# Mutational analysis of an antibody Fv designed against Importin 13

The surface of Importin 13 covered by this antibody Fv is mostly helical and highly charged, with arginines and lysines interspersed among acidic side chains. No design was made or assayed, so all structures and binding effects described here are predictions.

Target sequence: MSPLTPPLGVLACSLQTELLPHCGDIPRVGQVVQEDGKLLLQAVLEAIGGQSSRSLMDQFADVLFSLNKHCFALLTVWLKEVLQPPGFPSSRVSAEQKETFSQQILRERVNKRRVKEIVKEFTLLCRGLHGTEYAAEY

Starting Fv: VH: EVQLVQSGAEVKKPGASVKVSCKASGYTFTDYYMYWVRQAPGQGLEWIGEISPSDLDKNFNEKFKSRATLTVDTSTSTAYLELSSLRSEDTAVYYCARLFDNSYWGQGTLVTVSS VL: DIQMTQSPSSLSASVGDRVTITCKASQNVDTALAWFQQKPGKAPKGLIRSASILLSGVPSRFSGSGSGTDFTLTISSLQPEDFATYYCQQSLSIVMTFGQGTKVEIK

Predicted complex (target, then binder):
């Protein structure tokens, strides 16, 4: 099962490729991003905490990178709000680990490779694979 | 098993170009960056750059940015490094590598630049 | 660019010794630090990523620690196959850089 359902997957592709680059330029685009961007972030983080495949991690990183690049102020607020509940996106991550992840993402404005590494590391933490022999499979 | 197999040794004159290939097998080629690293005789490791086959994201050591071209052919799972305007100090073993989660390196390609 | 400085440049040790190699970054690299081993005529082999995570197949006598600017690779009991050159490498910045290497030799 895809970590992003078909309706949300279509939203993710459209939002990332068509709307996010124009978030600050076109007022209507900015409104759509505000209404749907937080839902996209929540879905991505839920998939990271779940069982989604390695091949989707780069797509998740692209979403986070695009949000950080085009909607930094909104992403700052959304990460705090979405990650606040205990046990989300996984019961295996502490509040401190979630804060570290948030700051690592927000710091990376141009280095896409580093965002992909941050996402993979956080995925390993969420899934209990960090520091195990199975980490190399991600 | 993951394997990275590079093209054979090259001898070039100053001013020429060289194109080194790196054929990947045993994993999904588009899921990982391919890194390029070189090592001059008796010297340490020097990062040249990297490329993501999935979205063609590239990063370069500024030292090489004007002379290095990184490309991929996803139909053959092959990465390429082309280095132009060669100088004698470009004599080195050139490696491709897949890094981060595990470390897989090609066998290296010796490029010798001499007049 | 972030400069990575290893200490010592070389060392001599006996089988069974505890060996410590340090790596200092010119700027904060968080934990984006890897260690590699290279034997003469061979490609490098990864040992540790993210400062302290052992890669698959790496013996448990290897360990890494540190964050920020100061990092350490430790070999708890040196074995004959551990005589090699060791490199640290940061990946925090877009421009990845290696340390100059530390050669571990037989005493």
């Amino acid at each position: 099962m895809s970590p992003l359902t078909p309706p949300l997957g279509v939203l993710a592709c459209s939002l990332q490729t068509e709307l996010l680059p124009h978030c600050g330029d076109i007022p209507r685009v900015g409104q759509v991003v505000q209404e749907d961007g937080k839902l996209l972030l929540q879905a991505v983080l839920e998939a990271i905490g779940g069982q989604s495949s390695r091949s989707l991690m780069d797509q998740f990183a692209d979403v986070l990178f695009s949000l950080n690049k085009h909607c930094f102020a909104l992403l700052t607020v959304w990460l705090k709000e979405v990650l606040q509940p205990p046990g989300f996106p996984s019961s295996r991550v502490s509040a401190e680990q979630k804060e570290t992840f948030s700051q690592q993402i927000l710091r990376e404005r141009v280095n896409k490779r580093r965002v992909k590494e941050i996402v993979k590391e956080f995925t390993l933490l969420c899934r209990g694979l960090h520091g195990t022999e199975y980490a190399a499979e991600y | 098993e993951v394997q990275l197999v590079q093209s054979g040794a090259e001898v070039k004159k100053p001013g020429a170009s060289v194109k080194v290939s790196c054929k990947a097998s045993g994993y999904t080629f588009t899921d990982y960056y391919m890194y390029w690293v070189r090592q001059a005789p008796g010297q340490g490791l020097e990062w040249i750059g990297e490329i993501s086959p999935s979205d063609l994201d590239k990063n370069f050591n500024e030292k090489f940015k004007s002379r290095a071209t990184l490309t991929v052919d996803t139909s053959t799972s092959t990465a390429y490094l082309e280095l132009s305007s060669l100088r004698s100090e470009d004599t080195a073993v050139y490696y491709c590598a897949r890094l981060f989660d595990n470390s897989y390196w090609g066998q290296g390609t010796l490029v010798t630049v001499s007049s | 660019d972030i400069q990575m400085t290893q200490s010592p440049s070389s060392l001599s040790a006996s089988v069974g010794d505890r060996v410590t190699i340090t790596c200092k970054a010119s700027q904060n690299v968080d934990t984006a630090l890897a260690w590699f081993q290279q034997k003469p005529g061979k490609a490098p082999k990864g040992l540790i990523r993210s400062a302290s995570i052992l890669l698959s197949g790496v013996p448990s006598r290897f360990s890494g620690s540190g964050s920020g600017t100061d990092f350490t690779l430790t070999i708890s009991s040196l074995q004959p196959e551990d005589f090699a050159t060791y490199y640290c490498q940061q990946s925090l910045s877009i421009v990845m850089t290696f340390g100059q290497g530390t050669k571990v030799e037989i005493k």

Numbering is sequential along each chain. Antibody residues are marked heavy or light, and all others belong to the target.

In the starting model, target R113 formed a salt bridge with heavy E50 and lay against heavy Y33, heavy Y35 and light M96. Further salt bridges surrounded this cluster. Each variant was built from, and compared with, the best design at that point, called the incumbent.

## Heavy F100D

Heavy F100D was predicted to be neutral and was not retained. The CDR-H3 phenylalanine had rested against E117 and K120, whereas aspartate only grazed K120, and heavy D101 now lay near the similarly charged E121. The contacts did not explain why losing the ring cost so little.

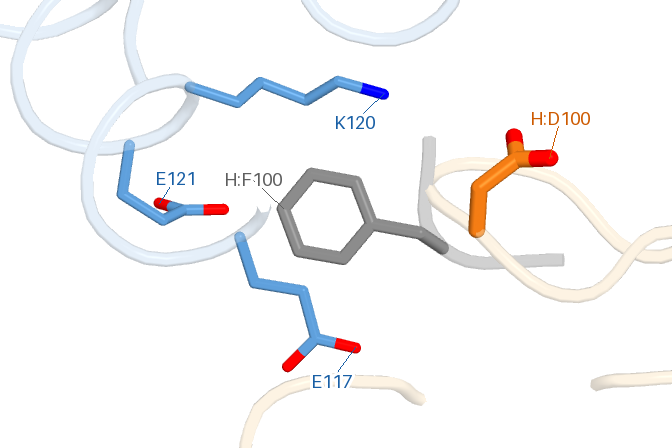
Heavy F100D beside E117, K120 and E121, with the old side chain in gray, the new one in orange and target residues in blue. These views use one predicted model apiece and draw its polar contacts as dashes; the discussion ignores those that don't recur across predictions.

## Light S91E

Light S91E scored below the incumbent. This CDR-L3 position kept its backbone hydrogen bond with R113, but the new carboxylate sat close to E117. Repulsion or added bulk probably outweighed the packing gained by heavy D31 on R54 and heavy Y32 on Y138.

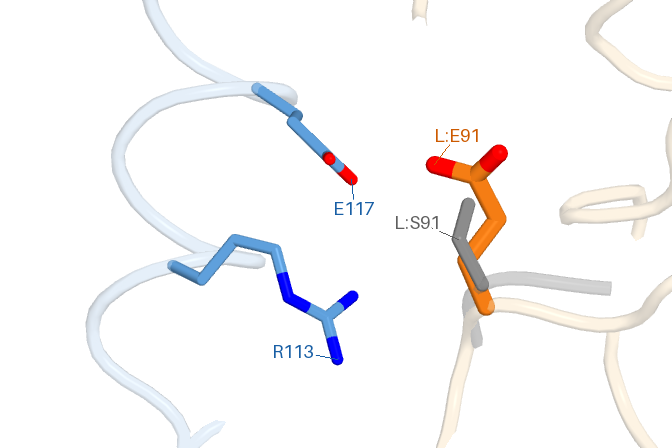
Light S91E with target R113 and E117.

## Heavy D31E

Predicted affinity was essentially unchanged by heavy D31E, and the incumbent stood. In CDR-H1, aspartate had made a backbone hydrogen bond with R54 and touched S55. Glutamate instead formed a salt bridge with R54 and a backbone hydrogen bond with K120, while heavy D101 also paired with R54. The exchange apparently balanced out.

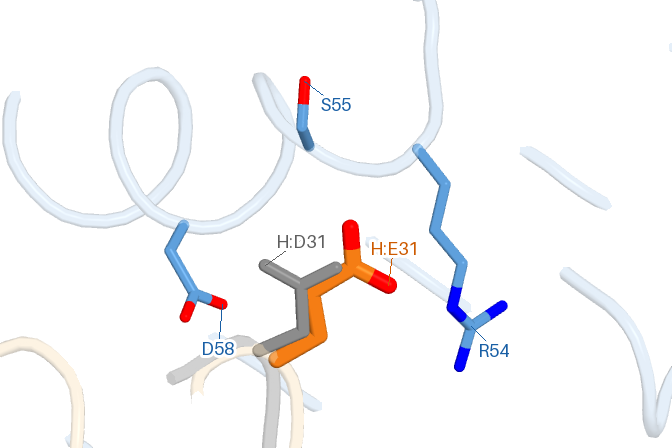
Heavy D31E with target R54, S55 and D58.

## Light L92K/I94L

With light L92K/I94L, the modelled interaction became stronger, and this CDR-L3 variant became the incumbent. Light K92 kept the backbone hydrogen bond with N111 and traded leucine's contact with R114 for packing and a salt bridge with E108. Light L94 still lay against V110 and N111 but lacked isoleucine's backbone hydrogen bond with R113. Nearby, light A32 now packed against R114, and light D30 approached the acidic E108. The new charge pair may have helped, although neither mutation was examined alone.

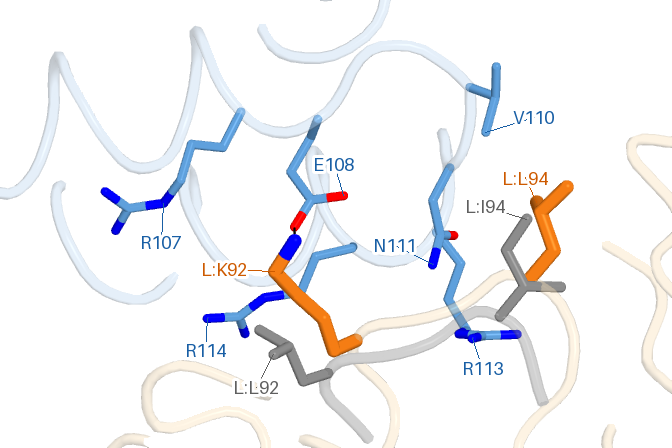
Light L92K/I94L with target R107, E108, V110, N111, R113 and R114.

## Heavy D55H

Heavy D55H was predicted to be strongly deleterious. Despite lying near D62, the CDR-H2 aspartate had formed salt bridges with K112 and K116. With histidine, the Fv could not be placed reliably, which suggested that these lysines favored a compact, negatively charged partner.

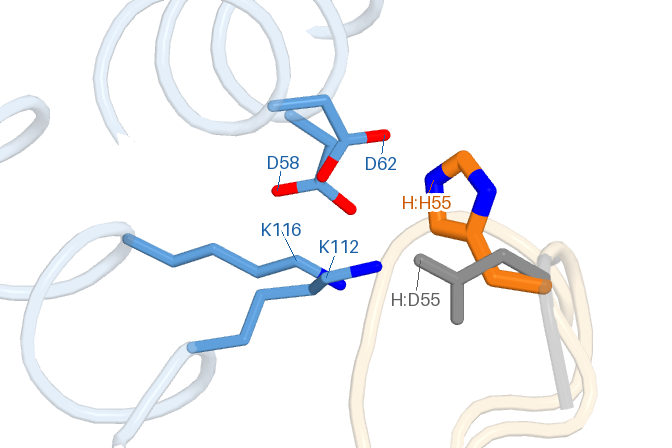
Heavy D55H superimposed on the incumbent's pose, with target D58, D62, K112 and K116.

## Heavy Y35F/D57H

Heavy Y35F/D57H scored far below the incumbent. Heavy Y35 in CDR-H1 had packed against R113, while heavy D57 in CDR-H2 only skirted K112 and R113. The variant had no dependable binding geometry. Removing a hydroxyl beside R113 or a negative charge beside this basic patch could each have mattered, but the effects could not be separated.

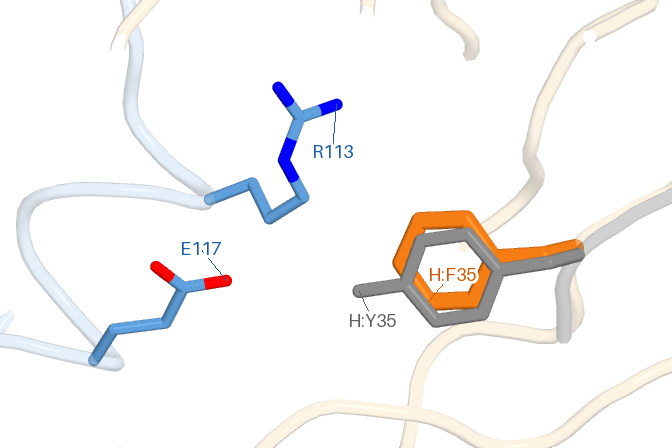
Heavy Y35F superimposed on the incumbent's pose, with target R113 and E117.

## Light S56P

Light S56P left the modelled interaction about as strong as before and was not adopted. Proline turned a marginal CDR-L2 contact with A136 into packing, probably over too small an area to matter.

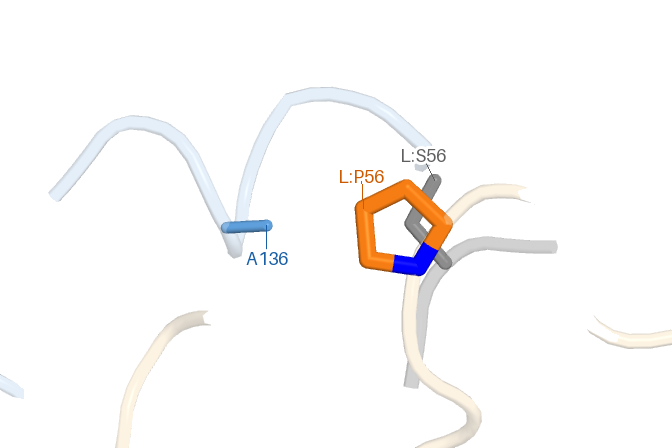
Light S56P with target A136.

## Heavy S54K

Heavy S54K scored level with the incumbent, which remained in place. The CDR-H2 serine had hardly reached D58 and K116, whereas lysine formed a salt bridge with D58. The cost of desolvating and ordering a flexible side chain may have cancelled the attraction.

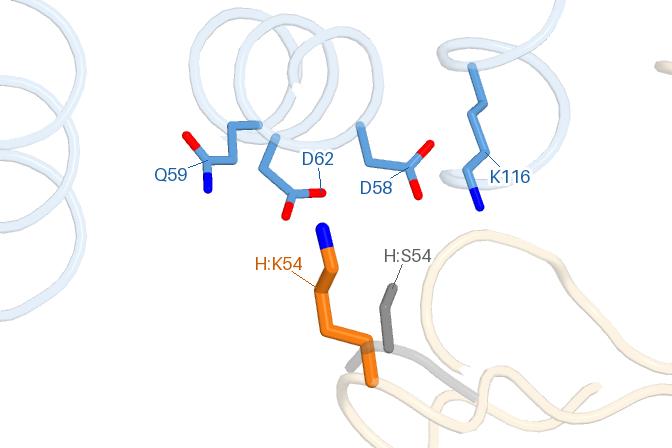
Heavy S54K with target D58, Q59, D62 and K116.

## Heavy Y33W/D55Q

Predicted affinity decreased sharply with heavy Y33W/D55Q. Heavy Y33 in CDR-H1 had lain against R113 and K116, and heavy D55 had paired with K112 and K116. No reliable complex emerged for the variant. Loss of the negative charge would fit both this result and heavy D55H, although the bulkier tryptophan may also have contributed.

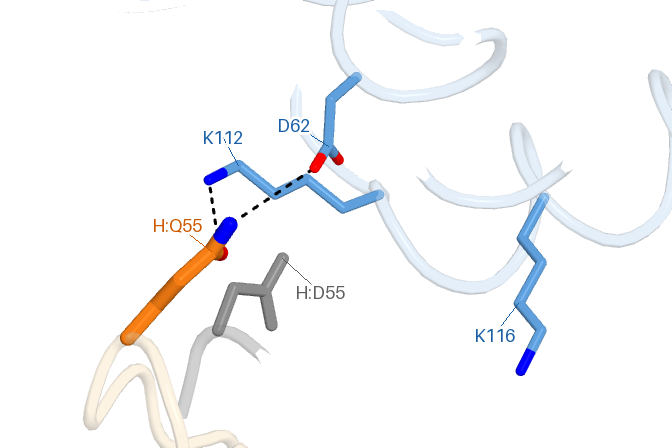
Heavy D55Q with target D62, K112 and K116.

## Heavy P53I

Heavy P53I was predicted to be beneficial and was carried forward. Neither residue at this CDR-H2 position touched the target consistently. However, neighboring heavy S54 gained a hydrogen bond to D58, heavy R98 gained one to the backbone of A136, and heavy D101 packed against A136. The effect was presumably indirect, perhaps because removing proline's backbone constraint let the loop settle differently.

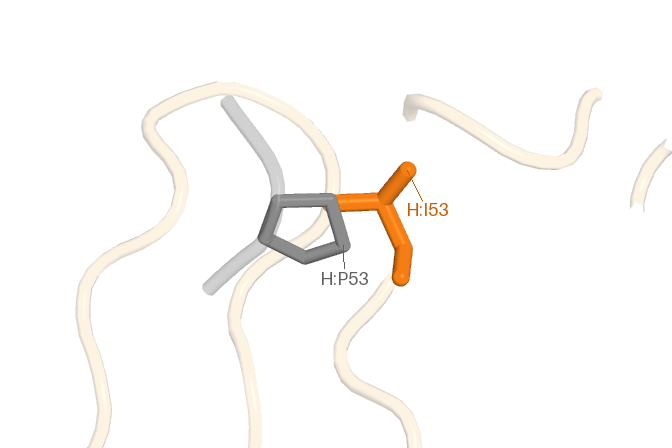
Heavy P53I, with no target residue near enough to be drawn.

## Light A32Q

The modelled interaction weakened with light A32Q. Glutamine preserved the CDR-L1 alanine's packing against R114 and added a hydrogen bond to it. Elsewhere, light S91 lost the hydrogen bond it had by then formed with E117, and packing was lost between light I53 and H130 and between light K92 and E108. The longer side chain may have displaced its neighbors.

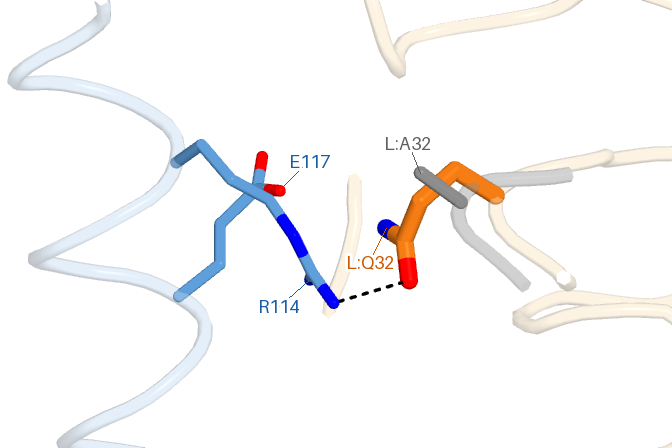
Light A32Q with target R114 and E117.

## Light A32S

Light A32S also scored below the incumbent. Serine replaced packing against R114 with a hydrogen bond, and light S91 again lost its bond to E117. Since even a small polar residue did this, size alone seemed an insufficient explanation, and the site appeared to favor a nonpolar contact.

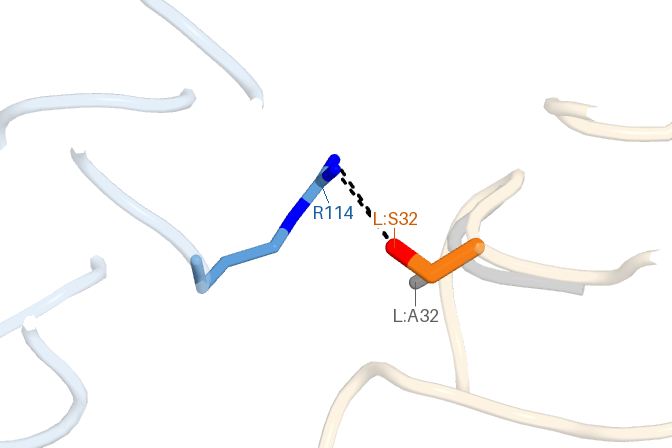
Light A32S with target R114.

## Light D30W

Light D30W caused a large decrease in predicted affinity. The CDR-L1 aspartate had formed a salt bridge with R107 while lying near E108, and tryptophan left the binding geometry uncertain. Any relief of repulsion from E108 was probably outweighed by the lost charge pair or the bulk of the indole.

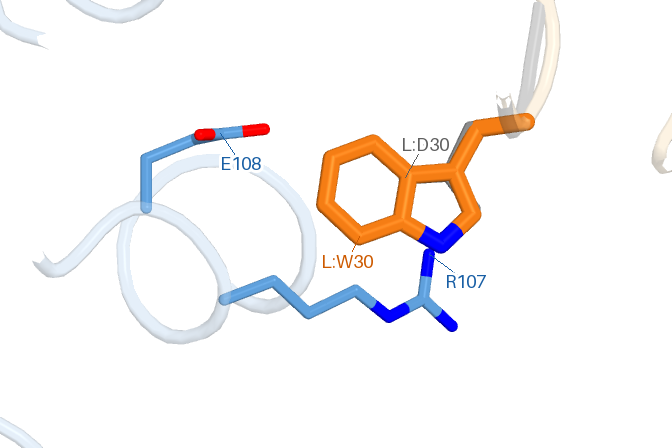
Light D30W superimposed on the incumbent's pose, with target R107 and E108.

## Light R49L

With light R49L, the modelled interaction became far weaker. This framework arginine had formed a salt bridge with E121, whereas leucine made no persistent contact. The hydrogen bonds from heavy S52 to K116 and heavy S54 to D58 also disappeared, as did the packing of heavy D101 against A136. The arginine may therefore have helped orient the whole Fv.

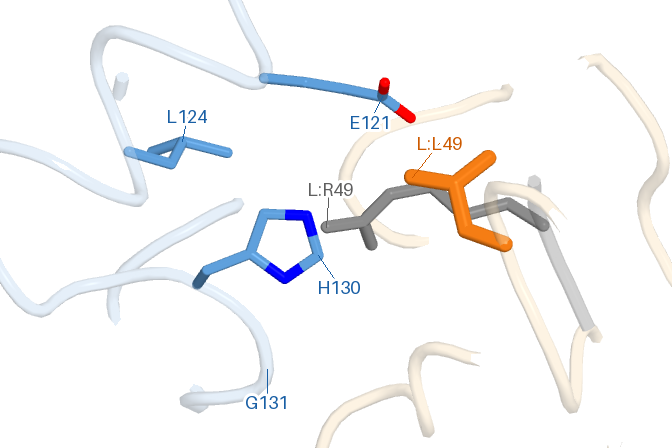
Light R49L with target E121, L124, H130 and G131.

## Light T31I/S91N

Light T31I/S91N was predicted to be deleterious. In CDR-L1, light I31 only brushed Q104 and R114, as threonine had. Light N91 kept hydrogen bonding with R113 and E117, adding packing against R113 and a backbone hydrogen bond with N111. These contacts did not account for the decline, and neither mutation could be singled out.

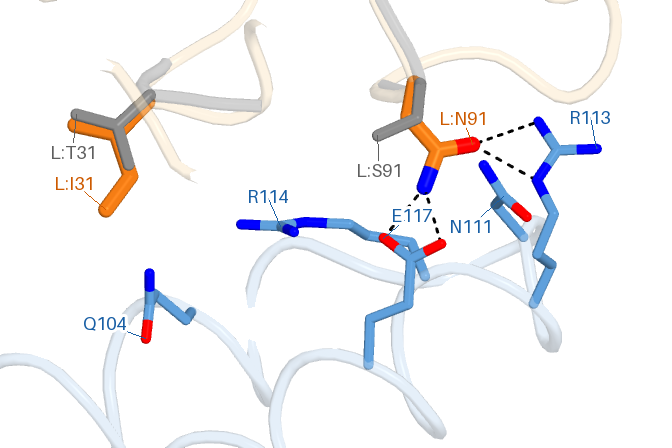
Light T31I/S91N with target Q104, N111, R113, R114 and E117.

## Heavy D101E

Predicted affinity increased with heavy D101E, which joined the incumbent. The CDR-H3 aspartate had packed against K120 and A136. Glutamate gave up the A136 contact, stayed against K120 and formed salt bridges with R54 and K120. Its extra methylene probably brought the same charge within reach of both basic groups.

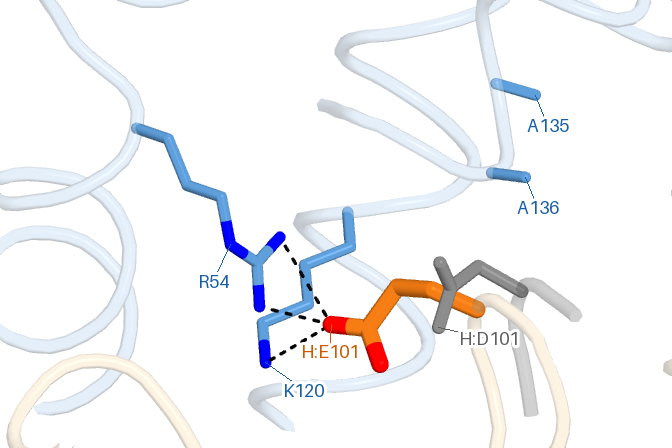
Heavy D101E with target R54, K120, A135 and A136.

## Heavy F100Y

Heavy F100Y scored below the incumbent. By this stage the phenylalanine lay against E117 and E121. Tyrosine retained the former contact but replaced the latter with a hydrogen bond. Because aspartate had been tolerated here in the starting design, the penalty more plausibly came from accommodating the added hydroxyl than from a strict need for phenylalanine.

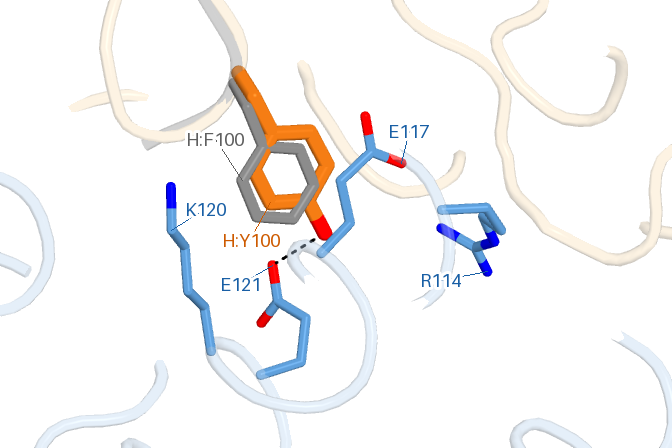
Heavy F100Y with target R114, E117, K120 and E121.

## Heavy P53I/D101E with light L92K/I94L

The best design combined heavy P53I/D101E with light L92K/I94L. It scored far above the starting Fv, and its interface was predicted with confidence.

Final Fv: VH: EVQLVQSGAEVKKPGASVKVSCKASGYTFTDYYMYWVRQAPGQGLEWIGEISISDLDKNFNEKFKSRATLTVDTSTSTAYLELSSLRSEDTAVYYCARLFENSYWGQGTLVTVSS VL: DIQMTQSPSSLSASVGDRVTITCKASQNVDTALAWFQQKPGKAPKGLIRSASILLSGVPSRFSGSGSGTDFTLTISSLQPEDFATYYCQQSKSLVMTFGQGTKVEIK

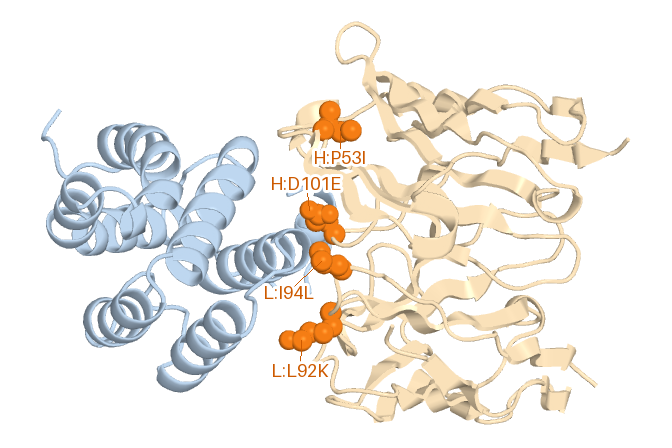
The final complex, with the target in pale blue, the Fv in pale orange and side chains that differ from the start as orange spheres.

The predictions favored a binder that enclosed R113 with heavy Y33, heavy Y35, heavy E50 and light M96, and matched the surrounding charges. This meant aspartate at heavy 55 facing K116, aspartate at light 30 facing R107, arginine at light 49 facing E121, and the longer glutamate at heavy 101 reaching R54 and K120. They also favored alanine at light 32 against R114, serine at light 91 beside E117, and isoleucine over proline at heavy 53. Light K92 and light L94, facing E108 and N111, were supported only as a pair.

The changes most clearly disfavored were replacing heavy D55, light D30 or light R49 with uncharged residues, and the combination heavy Y35F/D57H. Smaller penalties argued against glutamate at light 91, polar residues at light 32 and tyrosine at heavy 100. On this surface, the predictions favored preserving the established charge pairs and close packing over adding an isolated hydrogen bond.